The target is bacterial thioredoxin.

Target sequence: MASDLISNANDTNFGAEVLSSDKPVLVDFWAVWCQPCKAVAPKVENIAKSYPDTLKVVKVDVDSSPKTAMAYNVRSIPTLLVFKKGQVVGQVIGNQDEAKIRAALAGYV

Starting binder sequence: NFMDRYDVRSEEDARRYAREVARRYFRRLRGRVRIGGIEYVLATEEEYYEGVLFYFRMRYLERLAREAQ

Predicted complex (target, then binder):
């Protein structure tokens, strides 16, 4: 299932899960109260299935990980960030079409 | 943005003011709310409280980070 391809990160392990990754990482910032986050989730799952060997996909719950959200200026959700070698190289804010999320990954996956 | 007038300086402020906003406005807005530039359709007052709390929390954390410099 796509849940096996998507891991979770928090304030404690974000460095290890995202910043130290050898692969590009797509990070999905979400919360349980965020209805448009639910609309983004299946798009992120489809993307994770498309690149199981070349992309790491990670979710961060902003309610339990406020320091990570603040560190990357996440003031609204859903927000997707693309990391490469520990640096943010792409951003998608709001519930955008899957094609726009894939475009943010182009050249890295 | 009516939320900008709240002077949020701590987690206690964030929780207190977010609860006040949710109690005062949820029914009036019928769950169709705008937080941080994003429109939400929220089923419960508690969901609205959580969204406003996140917004207030990020505001005071950013302020604290700036003041620490």

Every structure and outcome here comes from computation, not from a laboratory measurement.

## Candidate 1

Does valine in place of the binder's Arg57 improve predicted binding? No, it worsens it. The substitution trades a long, charged side chain in the second helix for a short, branched one. Neither version docks reliably, so contacts cannot explain the drop, and the starting design remains the current lead.

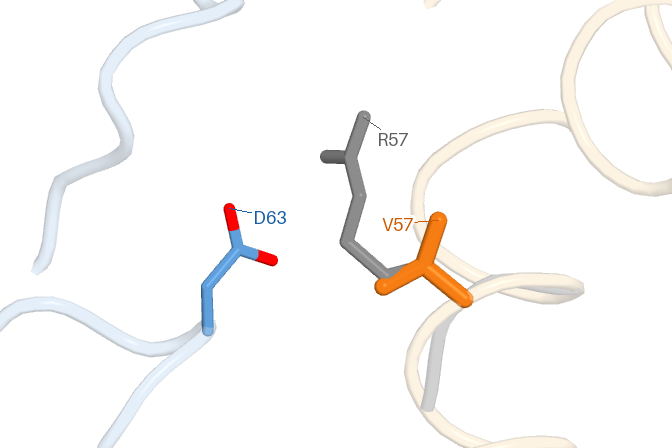
Valine in place of Arg57 with target Asp63, the old binder overlaid on the new pose, showing the old side chain in gray, the new in orange and target residues in blue. The close-ups each come from a single predicted structure, whose polar contacts are dashed; a bond that most other predictions lack is treated as absent in the text.

## Candidate 2

Is a binder with asparagine in place of Phe54 predicted to bind worse? Yes, worse. The second helix gives up an aromatic ring for a small polar group, but the pose stays too uncertain to suggest a reason. The lead stands.

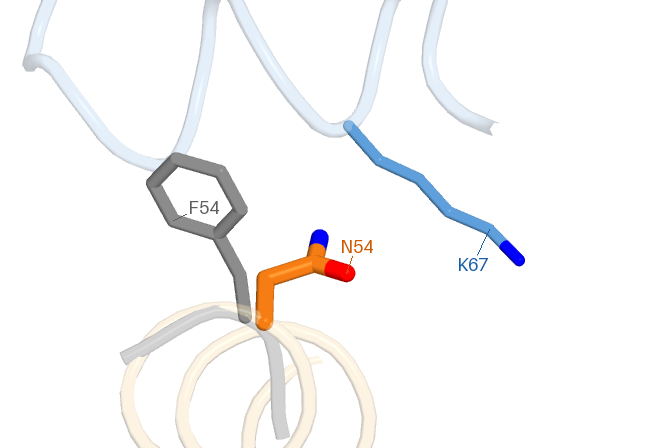
Asparagine in place of Phe54 with target Lys67, the old binder overlaid on the new pose.

## Candidate 3

What do isoleucine in place of the binder's Phe54 and aspartate in place of Glu62 do to predicted binding? They impair it. Both shrink side chains in the second helix, and again there is no trustworthy pose to interpret. Neither is kept.

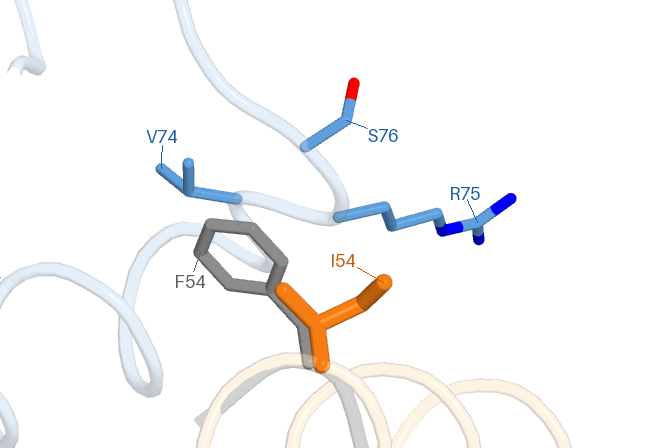
Isoleucine in place of Phe54 with target Val74, Arg75 and Ser76, the old binder overlaid on the new pose.

## Candidate 4

Can you tell whether phenylalanine in place of the binder's Tyr40, with arginine in place of Glu50, improves affinity? Yes, predicted affinity rises greatly, and this becomes the current lead. A well-defined pose appears. Phe40, in the second strand, lies against target Trp33, Cys34 and Pro36, while Arg50, in the second helix, also meets Trp33. Both side chains can cover an aromatic surface, but their separate contributions are unknown.

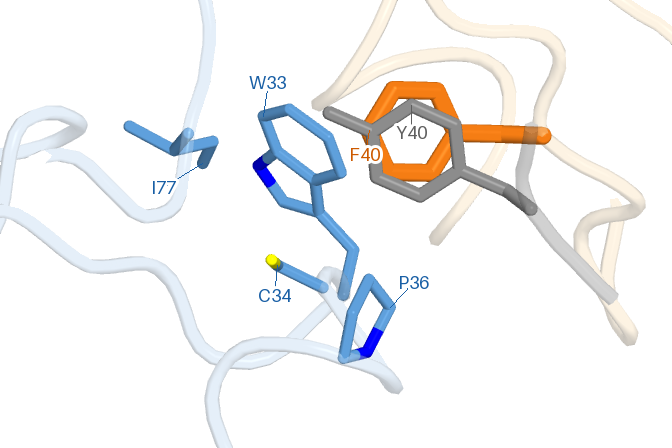
Phenylalanine in place of Tyr40 with target Trp33, Cys34, Pro36 and Ile77.

## Candidate 5

Would you expect valine in place of the binder's Ile35 and methionine in place of Arg50 to destabilise the complex? Yes, the predicted loss is large, and the lead stays. Ile35, in the first strand, and Arg50 both rest on target Trp33 in the lead; with these substitutions the pose becomes uncertain. Shorter reach or the lost charge could be responsible.

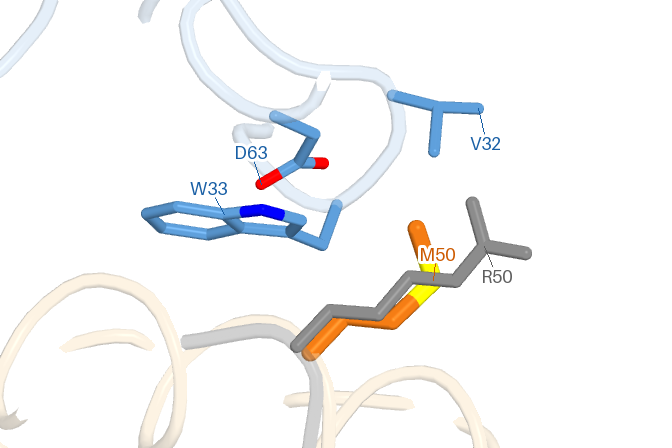
Methionine in place of Arg50 with target Val32, Trp33 and Asp63.

## Candidate 6

Do histidine in place of the binder's Arg57 and valine in place of Glu62 make a better binder? No, a much worse one is predicted, so both are dropped. His57 keeps target Pro66 but loses arginine's hydrogen bond to the backbone of target Asp63. Glu62 touches target Met70 and forms a salt bridge with Arg75, whereas valine only grazes them. Either lost polar link may matter.

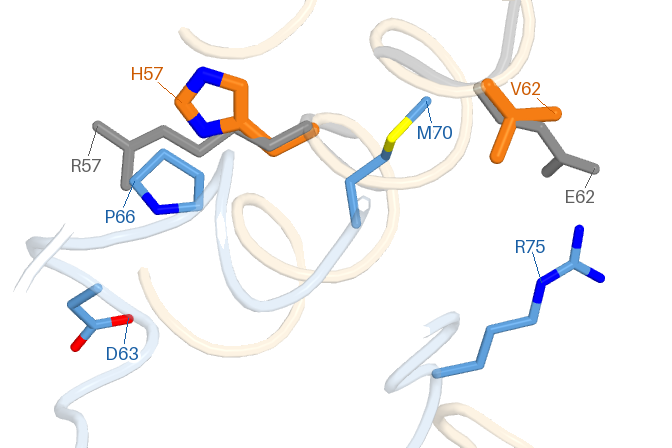
Histidine in place of Arg57 and valine in place of Glu62 with target Asp63, Pro66, Met70 and Arg75.

## Candidate 7

Is a binder with lysine in place of Glu47 predicted to bind worse? No, far better, and it becomes the current lead. Old and new side chains alike lean from the second helix onto target Trp33, and the binder's Phe40 now also reaches target Ile77. A positive charge may suit tryptophan's electron-rich ring better than a negative one, though the contacts alone do not establish this.

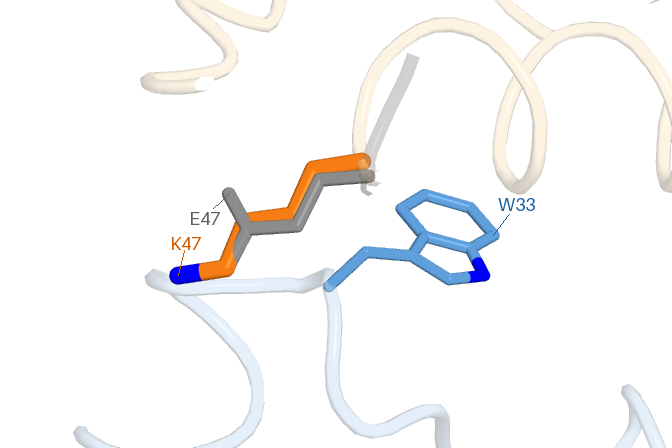
Lysine in place of Glu47 with target Trp33.

## Candidate 8

What does tyrosine in place of the binder's Phe54 do to predicted binding? It impairs it severely, and the lead holds. Phenylalanine nestles among target Trp33, Val62 and Arg75. Tyrosine hydrogen-bonds to the backbone of target Val74 but loses Arg75. The binder's Phe40 also leaves target Ile77, and its Lys47 approaches the like-charged target Lys38. Accommodating the hydroxyl seems to disturb the wider fit.

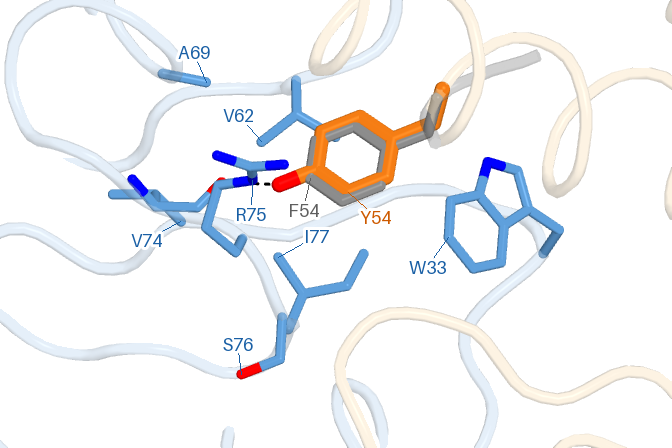
Tyrosine in place of Phe54 with target Trp33, Val62, Val74 and Arg75.

## Candidate 9

Could you say whether tryptophan in place of both Phe40 and Phe54 improves the binder's affinity? No, predicted affinity drops sharply, and neither is kept. Trp54 adds target Ser76 and Ile77, and the binder's Leu61 gains target Lys67. However, Trp40 loses target Ile77, while the binder's Ile35, Ile38 and Met58 part from target Trp33, Ser76 and Arg75 respectively. The bulkier rings may crowd out their neighbours.

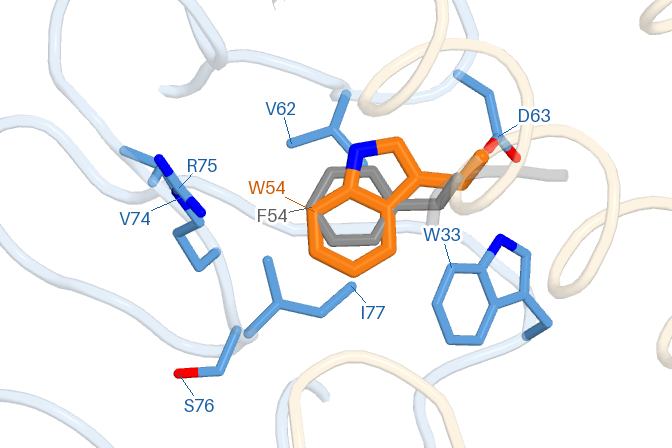
Tryptophan in place of Phe54 with target Trp33, Val62, Arg75, Ser76 and Ile77.

## Candidate 10

Would you expect glutamate in place of the binder's Leu61 to destabilise the complex? Yes, it is predicted to be less stable, so the lead stays. Leucine, in the second helix, covers target Pro66 and Met70; glutamate keeps only Met70. Despite new contacts elsewhere, the binder's Ile38, Phe40 and Met58 lose target Ser76, Ile77 and Pro66 respectively. A charge probably suits this nonpolar helical patch poorly.

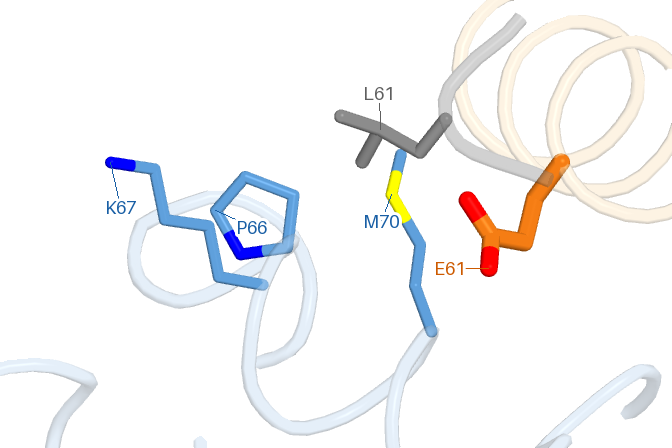
Glutamate in place of Leu61 with target Pro66, Lys67 and Met70.

## Candidate 11

Do methionine in place of the binder's Ile35 and isoleucine in place of Met58 improve predicted binding? No, it is far worse, and both are discarded. Met35 still meets target Trp33. Met58 spans target Pro66, Ala69, Met70 and Arg75 from the second helix, but isoleucine reaches only Met70, and the binder's second strand loses target Ser76 and Ile77. Isoleucine's early branch may fit badly, though Met35 could contribute.

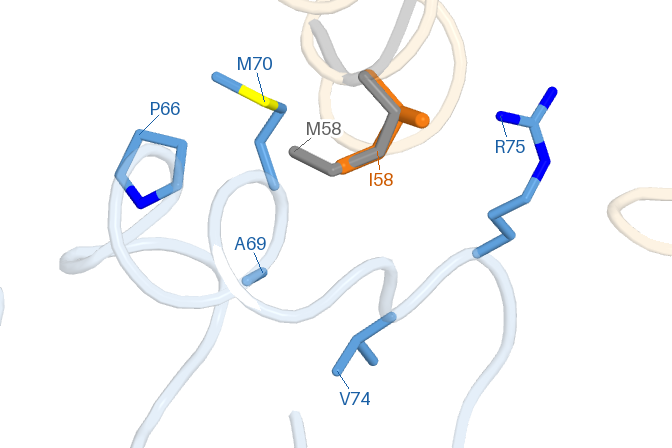
Isoleucine in place of Met58 with target Pro66, Ala69, Met70 and Arg75.

## Candidate 12

Is a binder with leucine in place of Met58 predicted to bind worse? No, about equally, and the lead is unchanged. Leucine gives up target Pro66 but retains Ala69, Met70 and Arg75. The binder's Arg50 gains a salt bridge with target Asp63, and its Leu61 meets target Lys67. Leucine branches farther from the backbone than isoleucine, which may let it mimic methionine better.

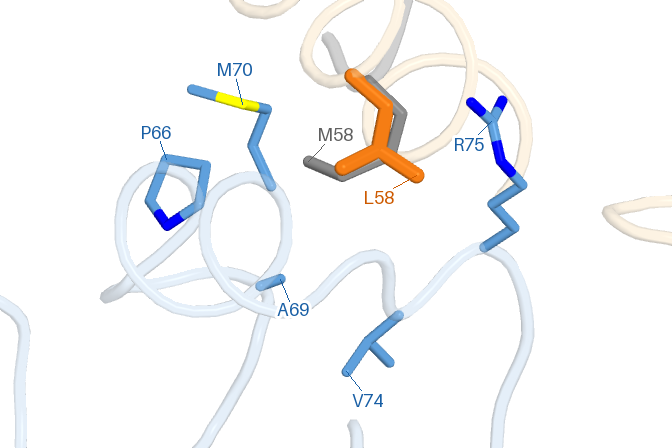
Leucine in place of Met58 with target Pro66, Ala69, Met70 and Arg75.

## Candidate 13

What do asparagine in place of the binder's Arg50 and lysine in place of Arg57 do to predicted binding? They weaken it greatly, so the arginines stay. Asn50 still touches target Trp33, but Lys57 only brushes target Asp63 and Pro66, without the backbone hydrogen bond. The binder's Met58 also loses target Arg75. Arginine's reach and broad charged tip may matter at either position.

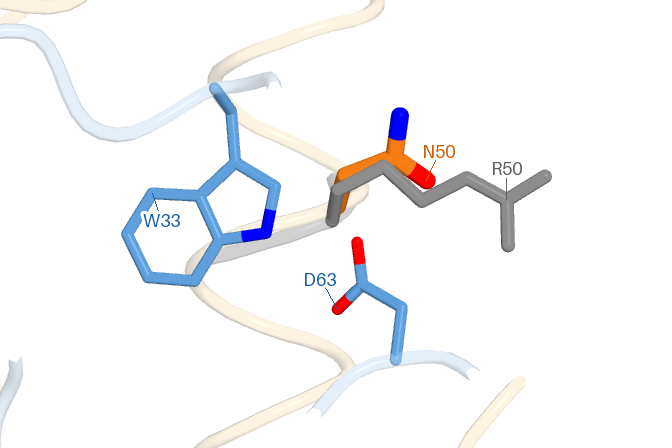
Asparagine in place of Arg50 with target Trp33 and Asp63.

## Candidate 14

Can you tell whether leucine in place of the binder's Ile38, with isoleucine in place of Phe40, improves affinity? No, predicted affinity falls steeply, and the lead stands. In the second strand, Leu38 preserves the contact with target Ser76. Ile40 keeps target Trp33 but loses Cys34, Pro36 and Ile77. The missing ring is a plausible cause, though it is not tested alone.

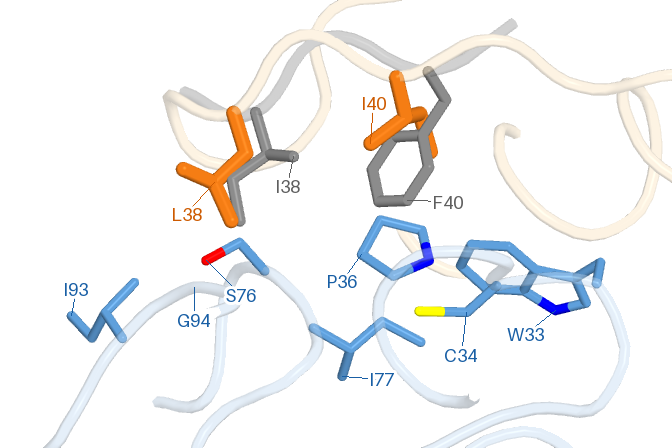
Leucine in place of Ile38 and isoleucine in place of Phe40 with target Trp33, Cys34, Pro36, Ser76 and Ile77.

## Candidate 15

Would you expect glutamate in place of the binder's Arg57 and valine in place of Leu61 to destabilise the complex? Yes, the predicted loss is severe, and neither is kept. Both new residues touch target Met70 but abandon Pro66, and the hydrogen bond to target Asp63 disappears. The binder's strands also lose contacts with target Trp33, Ser76 and Ile77, suggesting that the whole binder shifts.

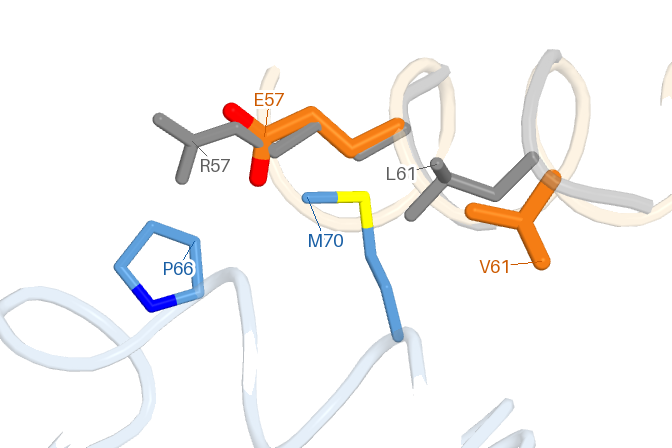
Glutamate in place of Arg57 and valine in place of Leu61 with target Pro66 and Met70, the old binder overlaid on the new pose.

## Candidate 16

Does alanine in place of Gly51 make this a better binder? Yes, predicted binding improves, giving a new current lead. Glycine scarcely reaches target Trp33, whereas alanine's methyl group sits against it, although the binder's Ile35 loses that contact. Alanine probably fills a small gap and may also steady the second helix.

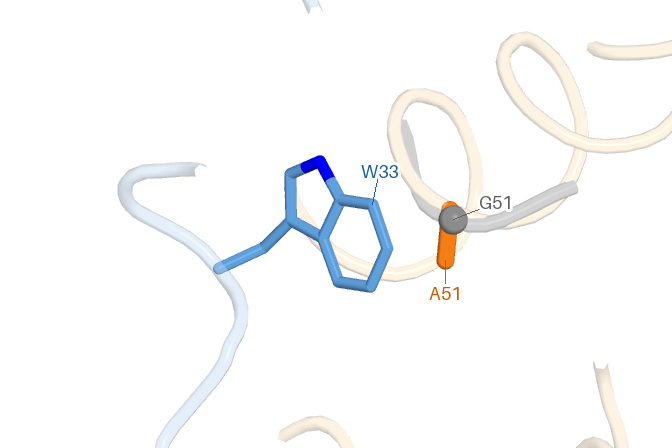
Alanine in place of Gly51 with target Trp33.

## Candidate 17

Is a binder with glutamate in place of Leu64 predicted to bind worse? No, about equally, so the lead keeps leucine. Neither side chain makes lasting contact with the target from this spot late in the second helix, which probably explains why the charge is tolerated.

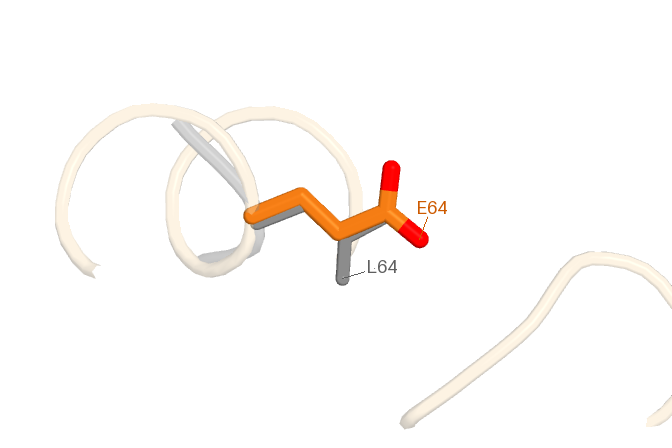
Glutamate in place of Leu64, with no target residue near enough to draw.

## Candidate 18

What do tyrosine in place of the binder's Phe40 and leucine in place of Phe54 do to predicted binding? They impair it greatly, and the lead remains. Tyr40 loses target Cys34 but keeps Trp33, Pro36 and Ile77, adding a hydrogen bond to the Ile77 backbone. Leu54 retains target Trp33 and Val62 but trades Arg75 for Ile77, and the binder's Met58 also loses Arg75. This pair alone cannot show which substitution is responsible.

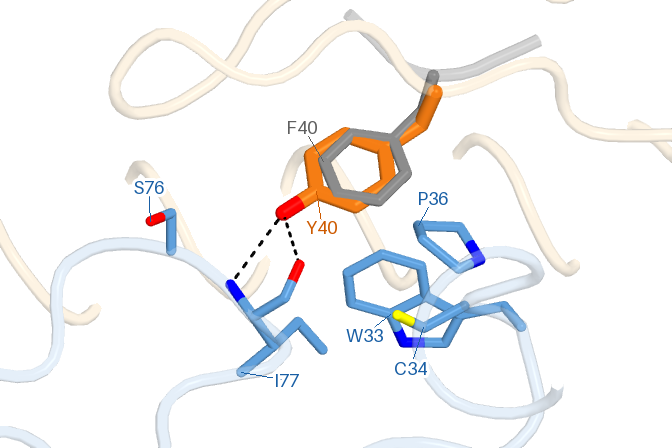
Tyrosine in place of Phe40 with target Trp33, Cys34, Pro36, Ser76 and Ile77.

## Candidate 19

Could you say whether tyrosine in place of the binder's Phe40, with glutamate in place of Leu64, improves affinity? Yes, predicted affinity improves, and both are carried forward. Tyr40 again gives up target Cys34 and hydrogen-bonds to the backbone of target Ile77, while Glu64 stays clear of the target. Since Glu64 alone changes little, tyrosine probably supplies the gain, which points to Leu54 as the liability in the previous candidate.

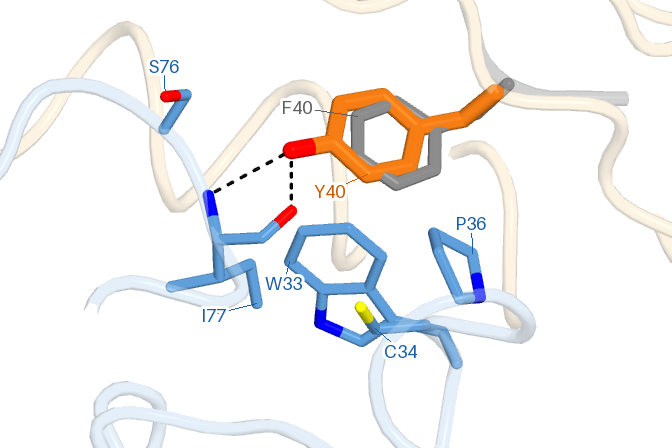
Tyrosine in place of Phe40 with target Trp33, Cys34, Pro36, Ser76 and Ile77.

## What the target wants

Candidate 19 is the best design overall, with a confidently modelled interface and far better predicted binding than the start. It carries Lys47, Arg50, Ala51 and Glu64, and has its original Tyr40 back.

Final binder sequence: NFMDRYDVRSEEDARRYAREVARRYFRRLRGRVRIGGIEYVLATEEKYYRAVLFYFRMRYLEREAREAQ

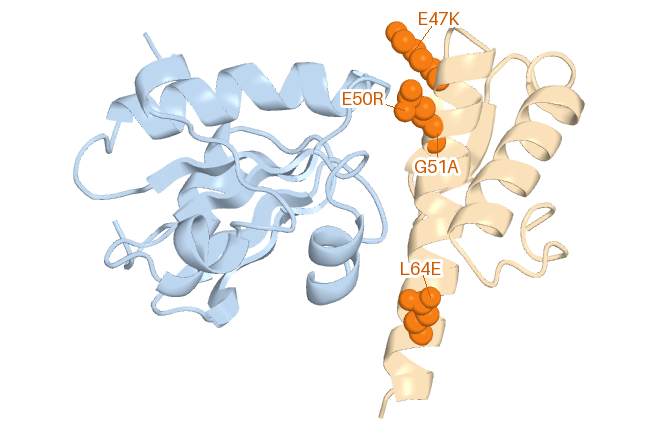
The final complex, with the target pale blue, the binder pale orange and side chains that differ from the start as orange spheres.

The predictions favor surrounding target Trp33 with the binder's Tyr40, Leu42, Lys47, Arg50, Ala51 and Phe54. That means long, positive side chains at 47 and 50 and a methyl group at 51. Position 40 suits an aromatic ring, preferably tyrosine, which also bonds to the backbone of target Ile77, while the binder's Ile38 rests on target Ser76. At 54, every candidate that replaces phenylalanine fares worse.

Against target Pro66, Ala69 and Met70, the predictions favor methionine or leucine at binder position 58 and leucine at 61. Flanking these, the binder's Arg57 hydrogen-bonds to the backbone of target Asp63, and its Glu62 pairs with target Arg75. Binder position 64 accepts either leucine or glutamate.

The predictions argue against a negative charge at binder positions 47 and 61. With less certainty, because the substitutions come in pairs, they also disfavor tryptophan at 40 and 54, early-branching side chains at 40, 58 and 61, and giving up Arg50, Arg57 or Glu62. A new hydrogen bond appears to help only when the surrounding fit survives.